Designing a nanobody against a CHC2-type zinc finger protein

The nanobody covers a patch of strands and adjoining loops where aromatic and aliphatic side chains lie among basic residues and several glycines. This surface belongs to the target, a zinc finger CHC2-type domain-containing protein from Comamonadaceae. Nothing here is measured by experiment: structures and binding effects alike are computed predictions.

Target sequence: MGNFIKEQLPDPVSFYESVGLVLQPGKKWRTTRCEFHGSSDSMRVNSDSGAFVCMAGCGAKGGDVLAYHMASNGVGFVEAAKALGAYRDDGKPHQGSAKPSPVPARALLEVAALELTICTMVLADAMNGFINDGDFDRFREATGRVIYISEVANA

Starting nanobody: QVQLVESGGGLVQAGGSLKVSCAASGRTSSIFGMAWFRQAPGKEREFVSGIDPEGVTYYADSVKGRFTISRDNTKNTVSLQMDSLKPEDTAVYYCAALLDDFAYGLGGFGGYYWGQGTQVTVSS

Predicted complex (target, then binder):
């Protein structure tokens, strides 16, 4: 099992161009077509972070190019990280006589931090009475992933 | 944590104009952008217009050139000026707030807060 190396994610502009999107001129946020519902000029992408959000109501959004790849291709975190060159394929858990962890702690913590951030935002909305079915479903998925990470760390 | 209240709906003859407005309250600092959707009887809710934090506007093809979205950031209010109205524009118009809750490392969908809607009826 390898580990996730966020710093090796591709440059956001290069990534979006490589998947065939044409980015309109802009500063931090640049406009392109939304592949998720097929409308032109409705997707905003952040040239610094790689965040994306559809302004036309299909709900597509994410915090980086990894998230985009996952949503666009219907693949999970590890598969997407490998495809983007941000996953160390040879995660050499037993190079030499050392007893390395089967899953790098840093990668586990990064995923857990992302899922807990989502949980915190959904919980704040729920305490104010403003939660939709999609938010609740994402909350359940996030909590399940944190539990799974805990099980992996303890295995 | 965000509340949206629409106003300005009503009955108007074809070719006429109407302005709907939406006031946001609560934790408005978490709003990335605002939008208008509409839903006609027996149809699915559809996007009409949106505006992002940099003031860039978006329109569905069916309303482009006839509708104008605008925002007053000091009052957290978004408005939709609807000109050259057609009977096809008859619908409940919903204000929507898109939150600044981007999921890191995971793709996803959702995150709109919705108003209660305001009825717009265009008579022929």
């Amino acid at each position: 099992m390898g580990n996730f190396i966020k710093e090796q994610l591709p440059d956001p502009v290069s990534f979006y161009e490589s998947v065939g999107l044409v980015l309109q001129p802009g500063k931090k946020w640049r406009t392109t077509r939304c592949e998720f519902h097929g409308s032109s000029d409705s997707m905003r992408v952040n040239s610094d972070s790689g965040a994306f959000v559809c302004m036309a109501g299909c709900g597509a959004k994410g915090g980086d190019v990894l998230a985009y790849h996952m949503a666009s291709n219907g693949v999970g975190f590890v598969e997407a990280a490998k495809a983007l060159g941000a996953y160390r394929d040879d995660g050499k858990p037993h190079q030499g006589s050392a007893k390395p962890s089967p899953v790098p702690a840093r990668a586990l913590l990064e995923v857990a931090a992302l899922e807990l951030t989502i949980c915190t935002m959904v919980l704040a909305d729920a305490m104010n009475g403003f939660i939709n079915d999609g938010d609740f479903d994402r909350f359940r998925e996030a909590t399940g992933r944190v539990i799974y990470i805990s099980e992996v760390a303890n295995a | 944590q965000v509340q949206l209240v629409e106003s300005g709906g009503g009955l108007v003859q074809a070719g006429g104009s109407l302005k709907v407005s939406c006031a946001a309250s609560g934790r408005t600092s978490s709003i990335f952008g605002m939008a208008w959707f509409r839903q006609a009887p027996g149809k699915e809710r559809e996007f009409v217009s949106g505006i992002d934090p940099e003031g860039v506007t978006y329109y569905a093809d069916s309303v482009k050139g006839r509708f104008t979205i605008s925002r007053d950031n000091t009052k957290n209010t978004v408005s939709l000026q609807m000109d050259s109205l057609k009977p096809e524009d008859t619908a409940v118009y919903y204000c929507a707030a898109l939150l600044d809750d981007f999921a890191y490392g995971l793709g996803g969908f959702g995150g709109y807060y919705w108003g209660q809607g305001t009825q717009v009826t265009v008579s022929s």

Residues are numbered sequentially along each chain, not by an antibody scheme. Each variant is built on and compared with the current lead, initially the starting design. All substitutions are in the binder.

E54K reverses the charge of a CDR2 glutamate that rests on target W29 and forms a salt bridge with target R44. Predicted binding is much weaker. The variant cannot be placed reliably, but the likely cause is that repulsion replaces the attraction to R44.

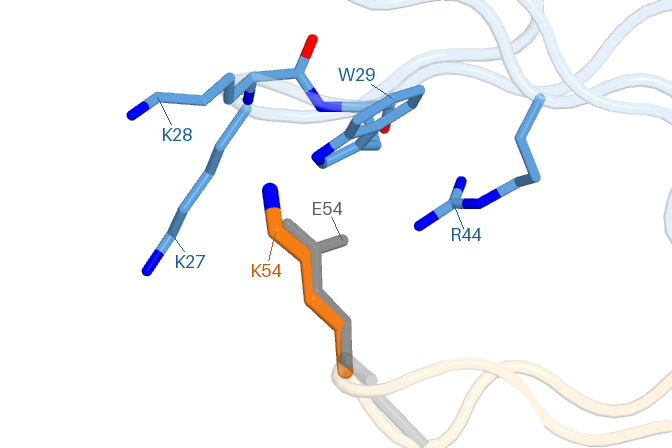
E54K overlaid on the earlier pose near target W29 and R44, with the old side chain gray, the new one orange and target residues blue. Only one of the repeated predictions is pictured each time, with dashes for its possible hydrogen bonds; the text goes by what most predictions agree on, which may be fewer bonds.

The next variant combines F102V, Y104L and G110S in CDR3. F102 lies against target W29, V53 and K61, Y104 touches target L114, and the G110 backbone hydrogen-bonds to target G59 and K61. The combination scores below the current lead. No clear binding mode emerges, and although losing the F102 ring is a plausible cost, the three effects cannot be separated.

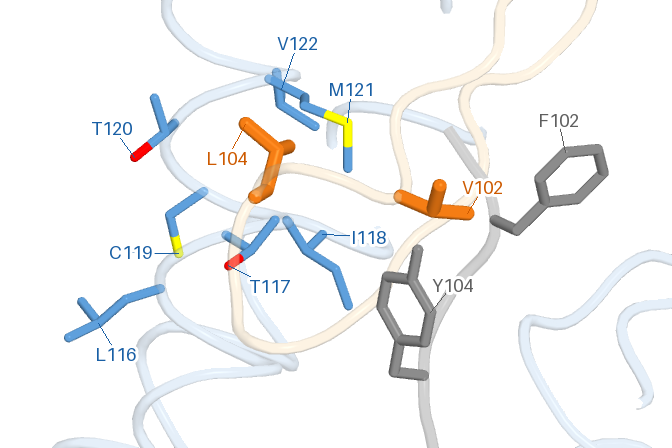
F102V and Y104L overlaid on the earlier pose, with target L116 to V122.

F109L exchanges a ring for a branched side chain at a CDR3 position that meets target F36, G59 and A60. The result is a large predicted loss, with no dependable structure. Leucine is also hydrophobic, so the site probably needs the breadth and flatness of the ring.

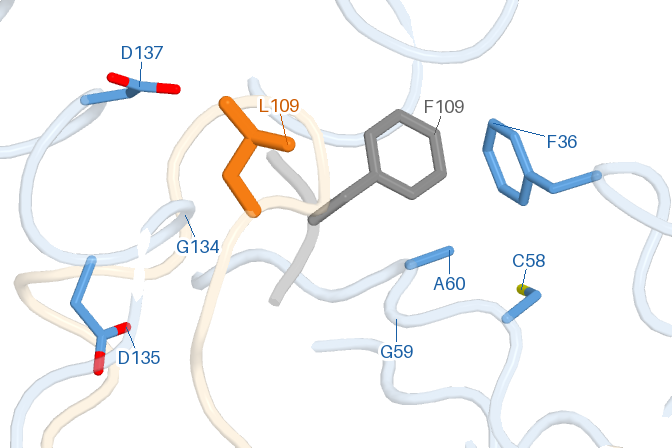
F109L overlaid on the earlier pose near target F36, G59 and A60.

F102Y adds a hydroxyl to the ring that lies against target W29, V53 and K61. Predicted binding is weaker, and the placement becomes uncertain. The hydroxyl may lack room, or may be buried without a hydrogen-bond partner.

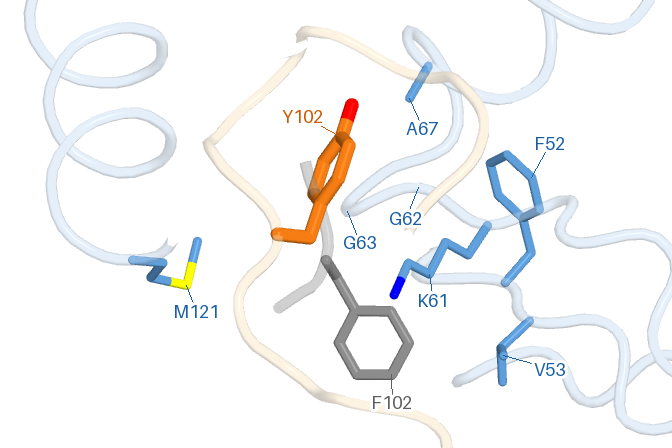
F102Y overlaid on the earlier pose near target V53 and K61.

D101W, A103F and G107D come together in CDR3. D101 forms a salt bridge with target K61, while A103 only grazes target G63, and G107 target A67 and M70. This is a predicted loss. The broken ion pair, added bulk or a carboxylate beside nonpolar residues could each contribute, and there is no reliable model to decide among them.

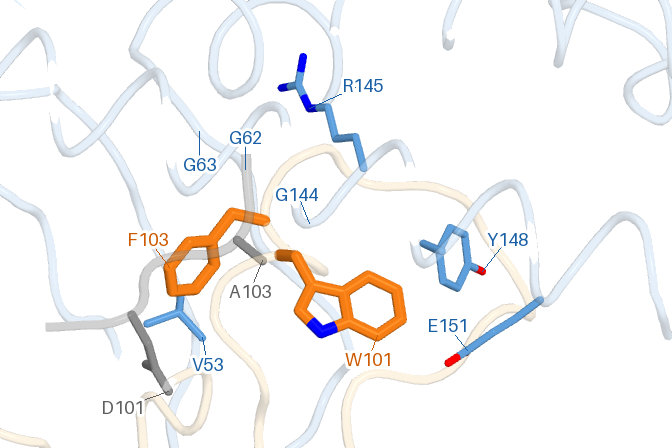
D101W and A103F, with target V53, G62, G63 and R145.

G107Y puts a large aromatic side chain on that same glycine, at the edge of target A67 and M70. The modelled interface improves, and the variant becomes the current lead. Y107 lies against M70 and A71 on a target helix, probably burying nonpolar surface that glycine leaves open. Elsewhere, binder L99 gains a backbone hydrogen bond to target K61, while binder Y58 loses its hydrogen bond to target T31.

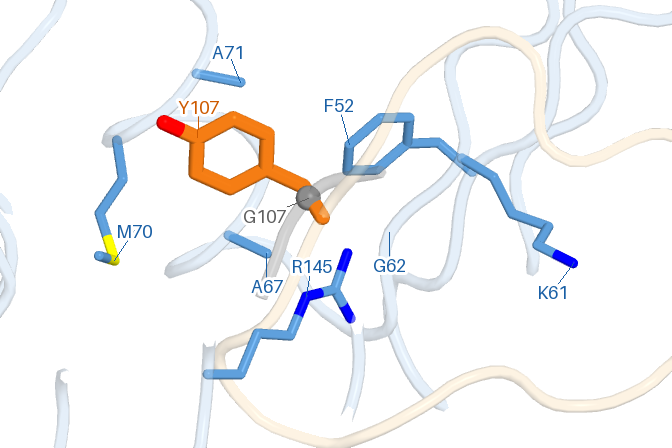
G107Y beside target A67, M70 and A71.

D52R replaces a CDR2 aspartate that pairs with target R44 and touches target M55. The variant scores far below the current lead and has no well-defined position on the target. A long positive side chain likely crowds and repels R44. Together with E54K, this suggests that the arginine is best met by acidic partners.

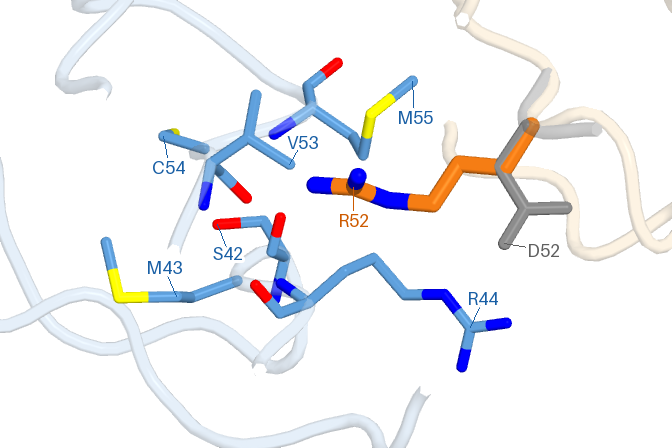
D52R overlaid on the earlier pose near target R44 and M55.

G110L adds a side chain to a CDR3 glycine whose backbone now hydrogen-bonds to that of target C58 and G59. The modelled interface deteriorates. The binder shifts, L110 only brushes target K61 and R145, and binder L99 and D101 lose their bonds to K61. Close backbone pairing probably leaves little room for a side chain, which would also fit the variant containing G110S.

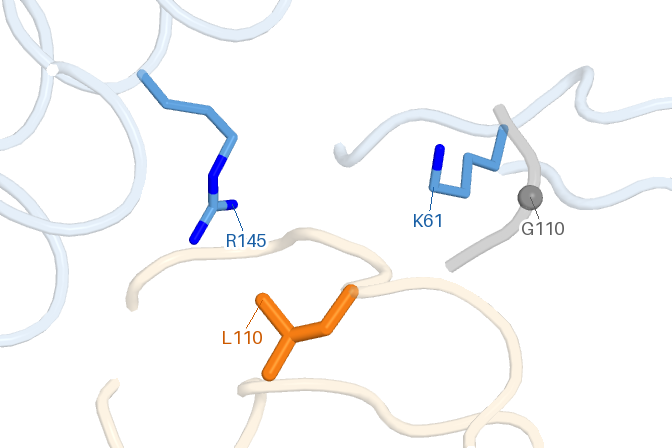
G110L near target K61 and R145, with the earlier binder overlaid on the new pose.

Y58V in CDR2 is combined with L98F and D101P in CDR3. In the current lead, Y58 covers target D41, S42 and M55, L98 also touches M55, and D101 forms salt bridges with target K61 and R138. Predicted binding is far weaker, leaving no trustworthy contacts to inspect. The variant removes a ring at 58 and a charge at 101 and may distort CDR3, but no single substitution can be blamed.

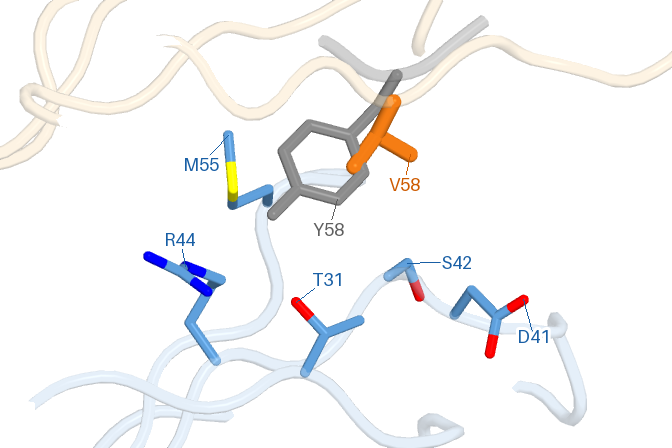
Y58V, with target D41, S42, R44 and M55.

Y104E places an acid at a CDR3 position where tyrosine now lies against target F4, K6 and D64. This gives a predicted gain and is carried forward alongside G107Y. E104 forms a salt bridge with target K6, suggesting that matching the lysine's charge is worth more here than the ring's packing.

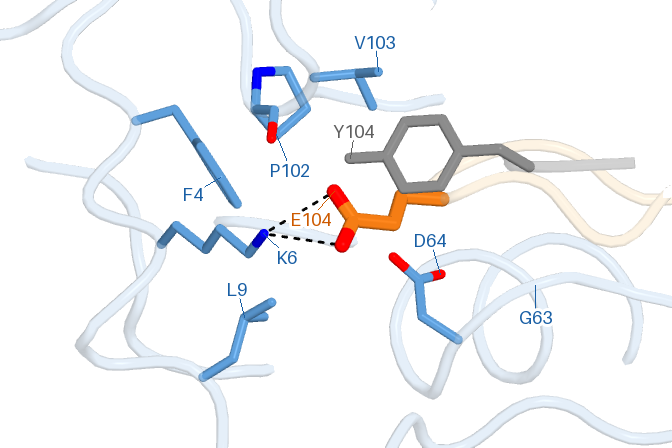
Y104E near target F4, K6 and D64.

G108F enlarges a CDR3 glycine that shares a main-chain hydrogen bond with target K61. A large predicted loss follows, and the complex is no longer modelled with confidence. A bulky ring probably prevents the two backbones from approaching each other.

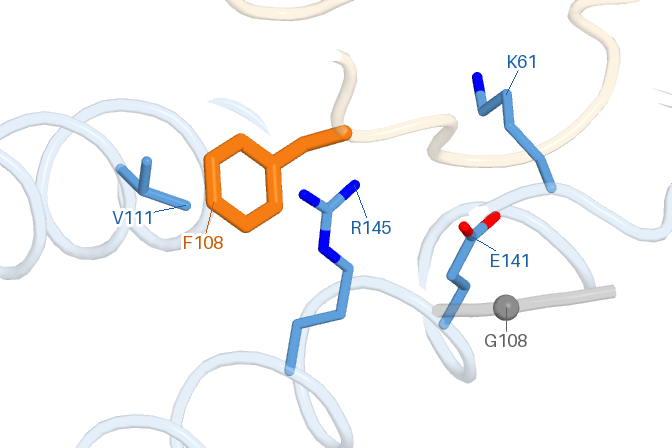
G108F overlaid on the earlier pose, with target K61, V111, E141 and R145.

P53F replaces a CDR2 proline that makes no consistent contact with the target. Predicted binding is stronger, so F53 joins the current lead. The new ring rests on target W29, while the binder shifts and its D101 loses the salt bridge to target R138. Aromatic packing on the broad tryptophan likely explains the gain, though releasing the proline's backbone constraint may help too.

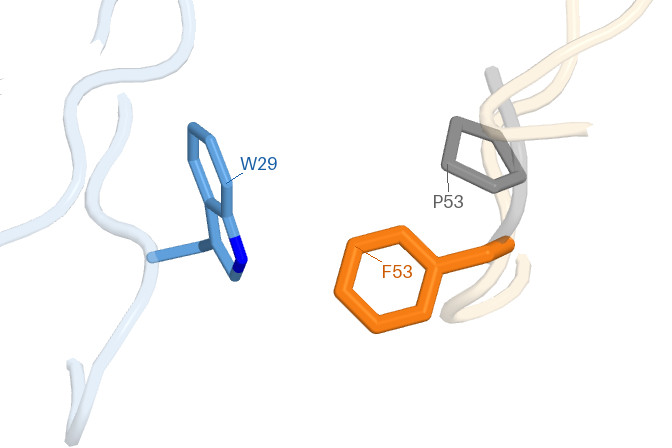
P53F beside target W29.

D101N swaps the aspartate paired with target K61 for a neutral amide of similar size. It scores below the current lead. The binder adopts a different pose, with N101 only skimming target D135. Since the shape hardly changes, the negative charge appears to matter.

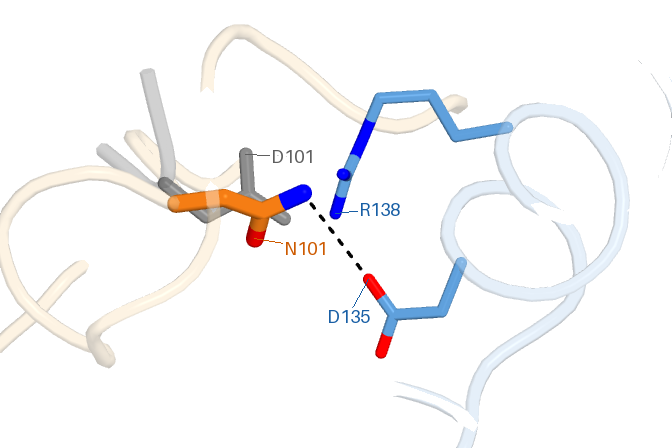
D101N near target D135 and R138, with the earlier binder overlaid on the new pose.

F102I substitutes a branched side chain for the ring seated among target W29, A51, V53 and K61. The modelled interface deteriorates sharply. I102 finds no lasting contact, the binder shifts, and its L99 and D101 lose their bonds to target K61. Read with the tyrosine and valine variants, this suggests that a plain phenyl ring fits the site and holds neighboring CDR3 residues in place.

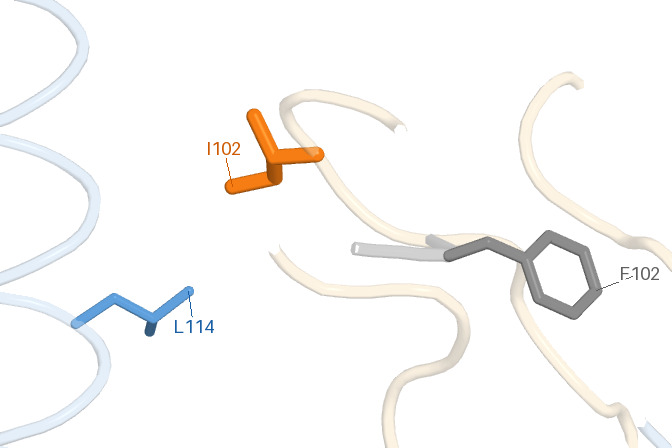
F102I and target L114, with the earlier binder overlaid on the new pose.

Y58F, A103P and G108S are made together. Y58 touches target S42 and M55, while A103 and G108 make main-chain hydrogen bonds to target G63 and K61, respectively. The variant scores above the current lead and replaces it. In a shifted pose, F58 keeps the tyrosine's contacts and adds target R44, which binder V56 also reaches. S108 retains its backbone bond, P103 only brushes G63, and binder D101 gains a backbone hydrogen bond to K61. Better packing around R44 or a stiffer CDR3 could be responsible, but the credit belongs to the set.

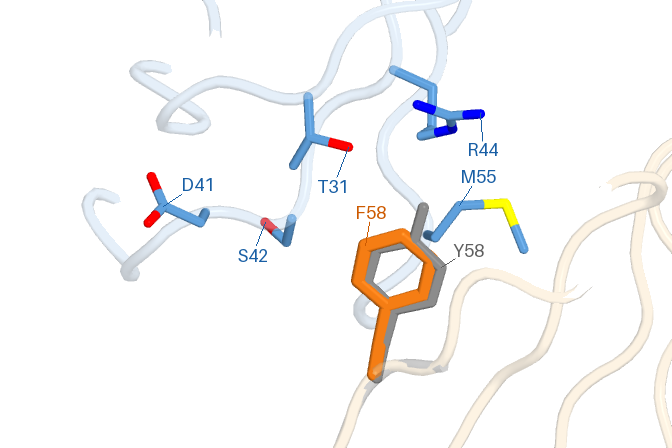
Y58F near target S42, R44 and M55, with the earlier binder overlaid on the new pose.

D101E keeps the charge but lengthens a residue that now holds target K61 by both a salt bridge and a backbone hydrogen bond. Predicted binding is weaker. The binder sits differently, and E101 has no stable partner. Charge alone seems insufficient: the shorter aspartate probably puts the carboxylate at the distance the lysine requires.

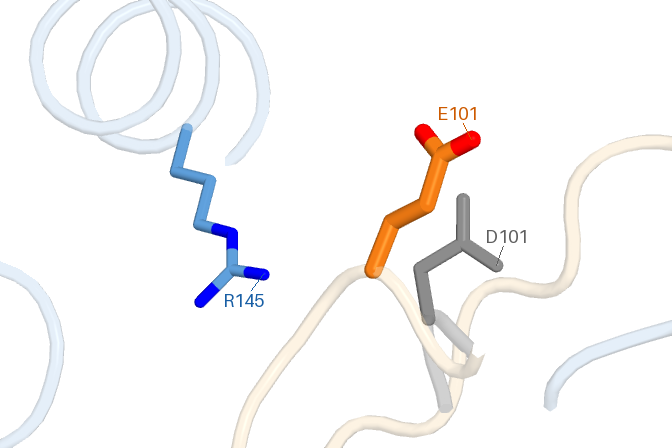
D101E and target R145, with the earlier binder overlaid on the new pose.

The best design overall carries P53F, Y58F, A103P, Y104E, G107Y and G108S. Its predicted binding is far stronger than that of the starting nanobody, and its interface is modelled with confidence.

Final nanobody: QVQLVESGGGLVQAGGSLKVSCAASGRTSSIFGMAWFRQAPGKEREFVSGIDFEGVTFYADSVKGRFTISRDNTKNTVSLQMDSLKPEDTAVYYCAALLDDFPEGLYSFGGYYWGQGTQVTVSS

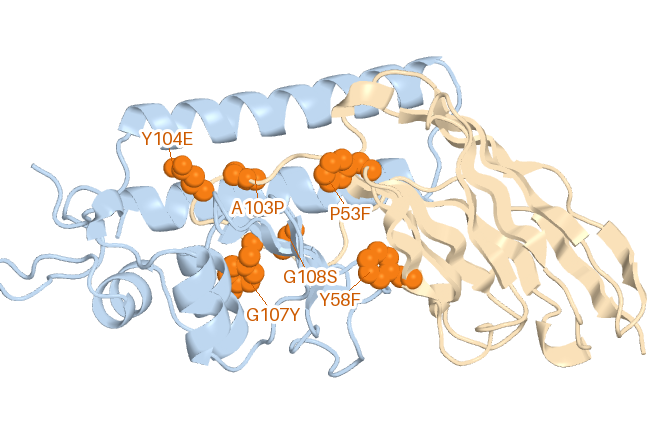
The whole final complex, with the target pale blue, the binder pale orange and side chains that differ from the start as orange spheres.

Against this target, the predictions favor aromatic packing combined with well-placed acids. Binder F102 covers target W29, A51, V53 and K61, and binder F109 covers target F36 and A60. Rings at binder positions 53 and 107 extend the packing on target W29 and onto target M70 and A71. Among the acids, binder D52 and E54 meet target R44, binder E104 meets target K6, and an aspartate specifically at binder position 101 meets target K61.

Where CDR3 pairs with the target's backbone, the predictions favor small residues: glycine at binder position 110, and glycine or serine at 108. Binder F58, P103 and S108 are supported only as a group. The changes to avoid in the binder are positive charges facing target R44, bulk at 108 or 110, aliphatic replacements for F102 or F109, and even conservative substitutions at 101 and 102.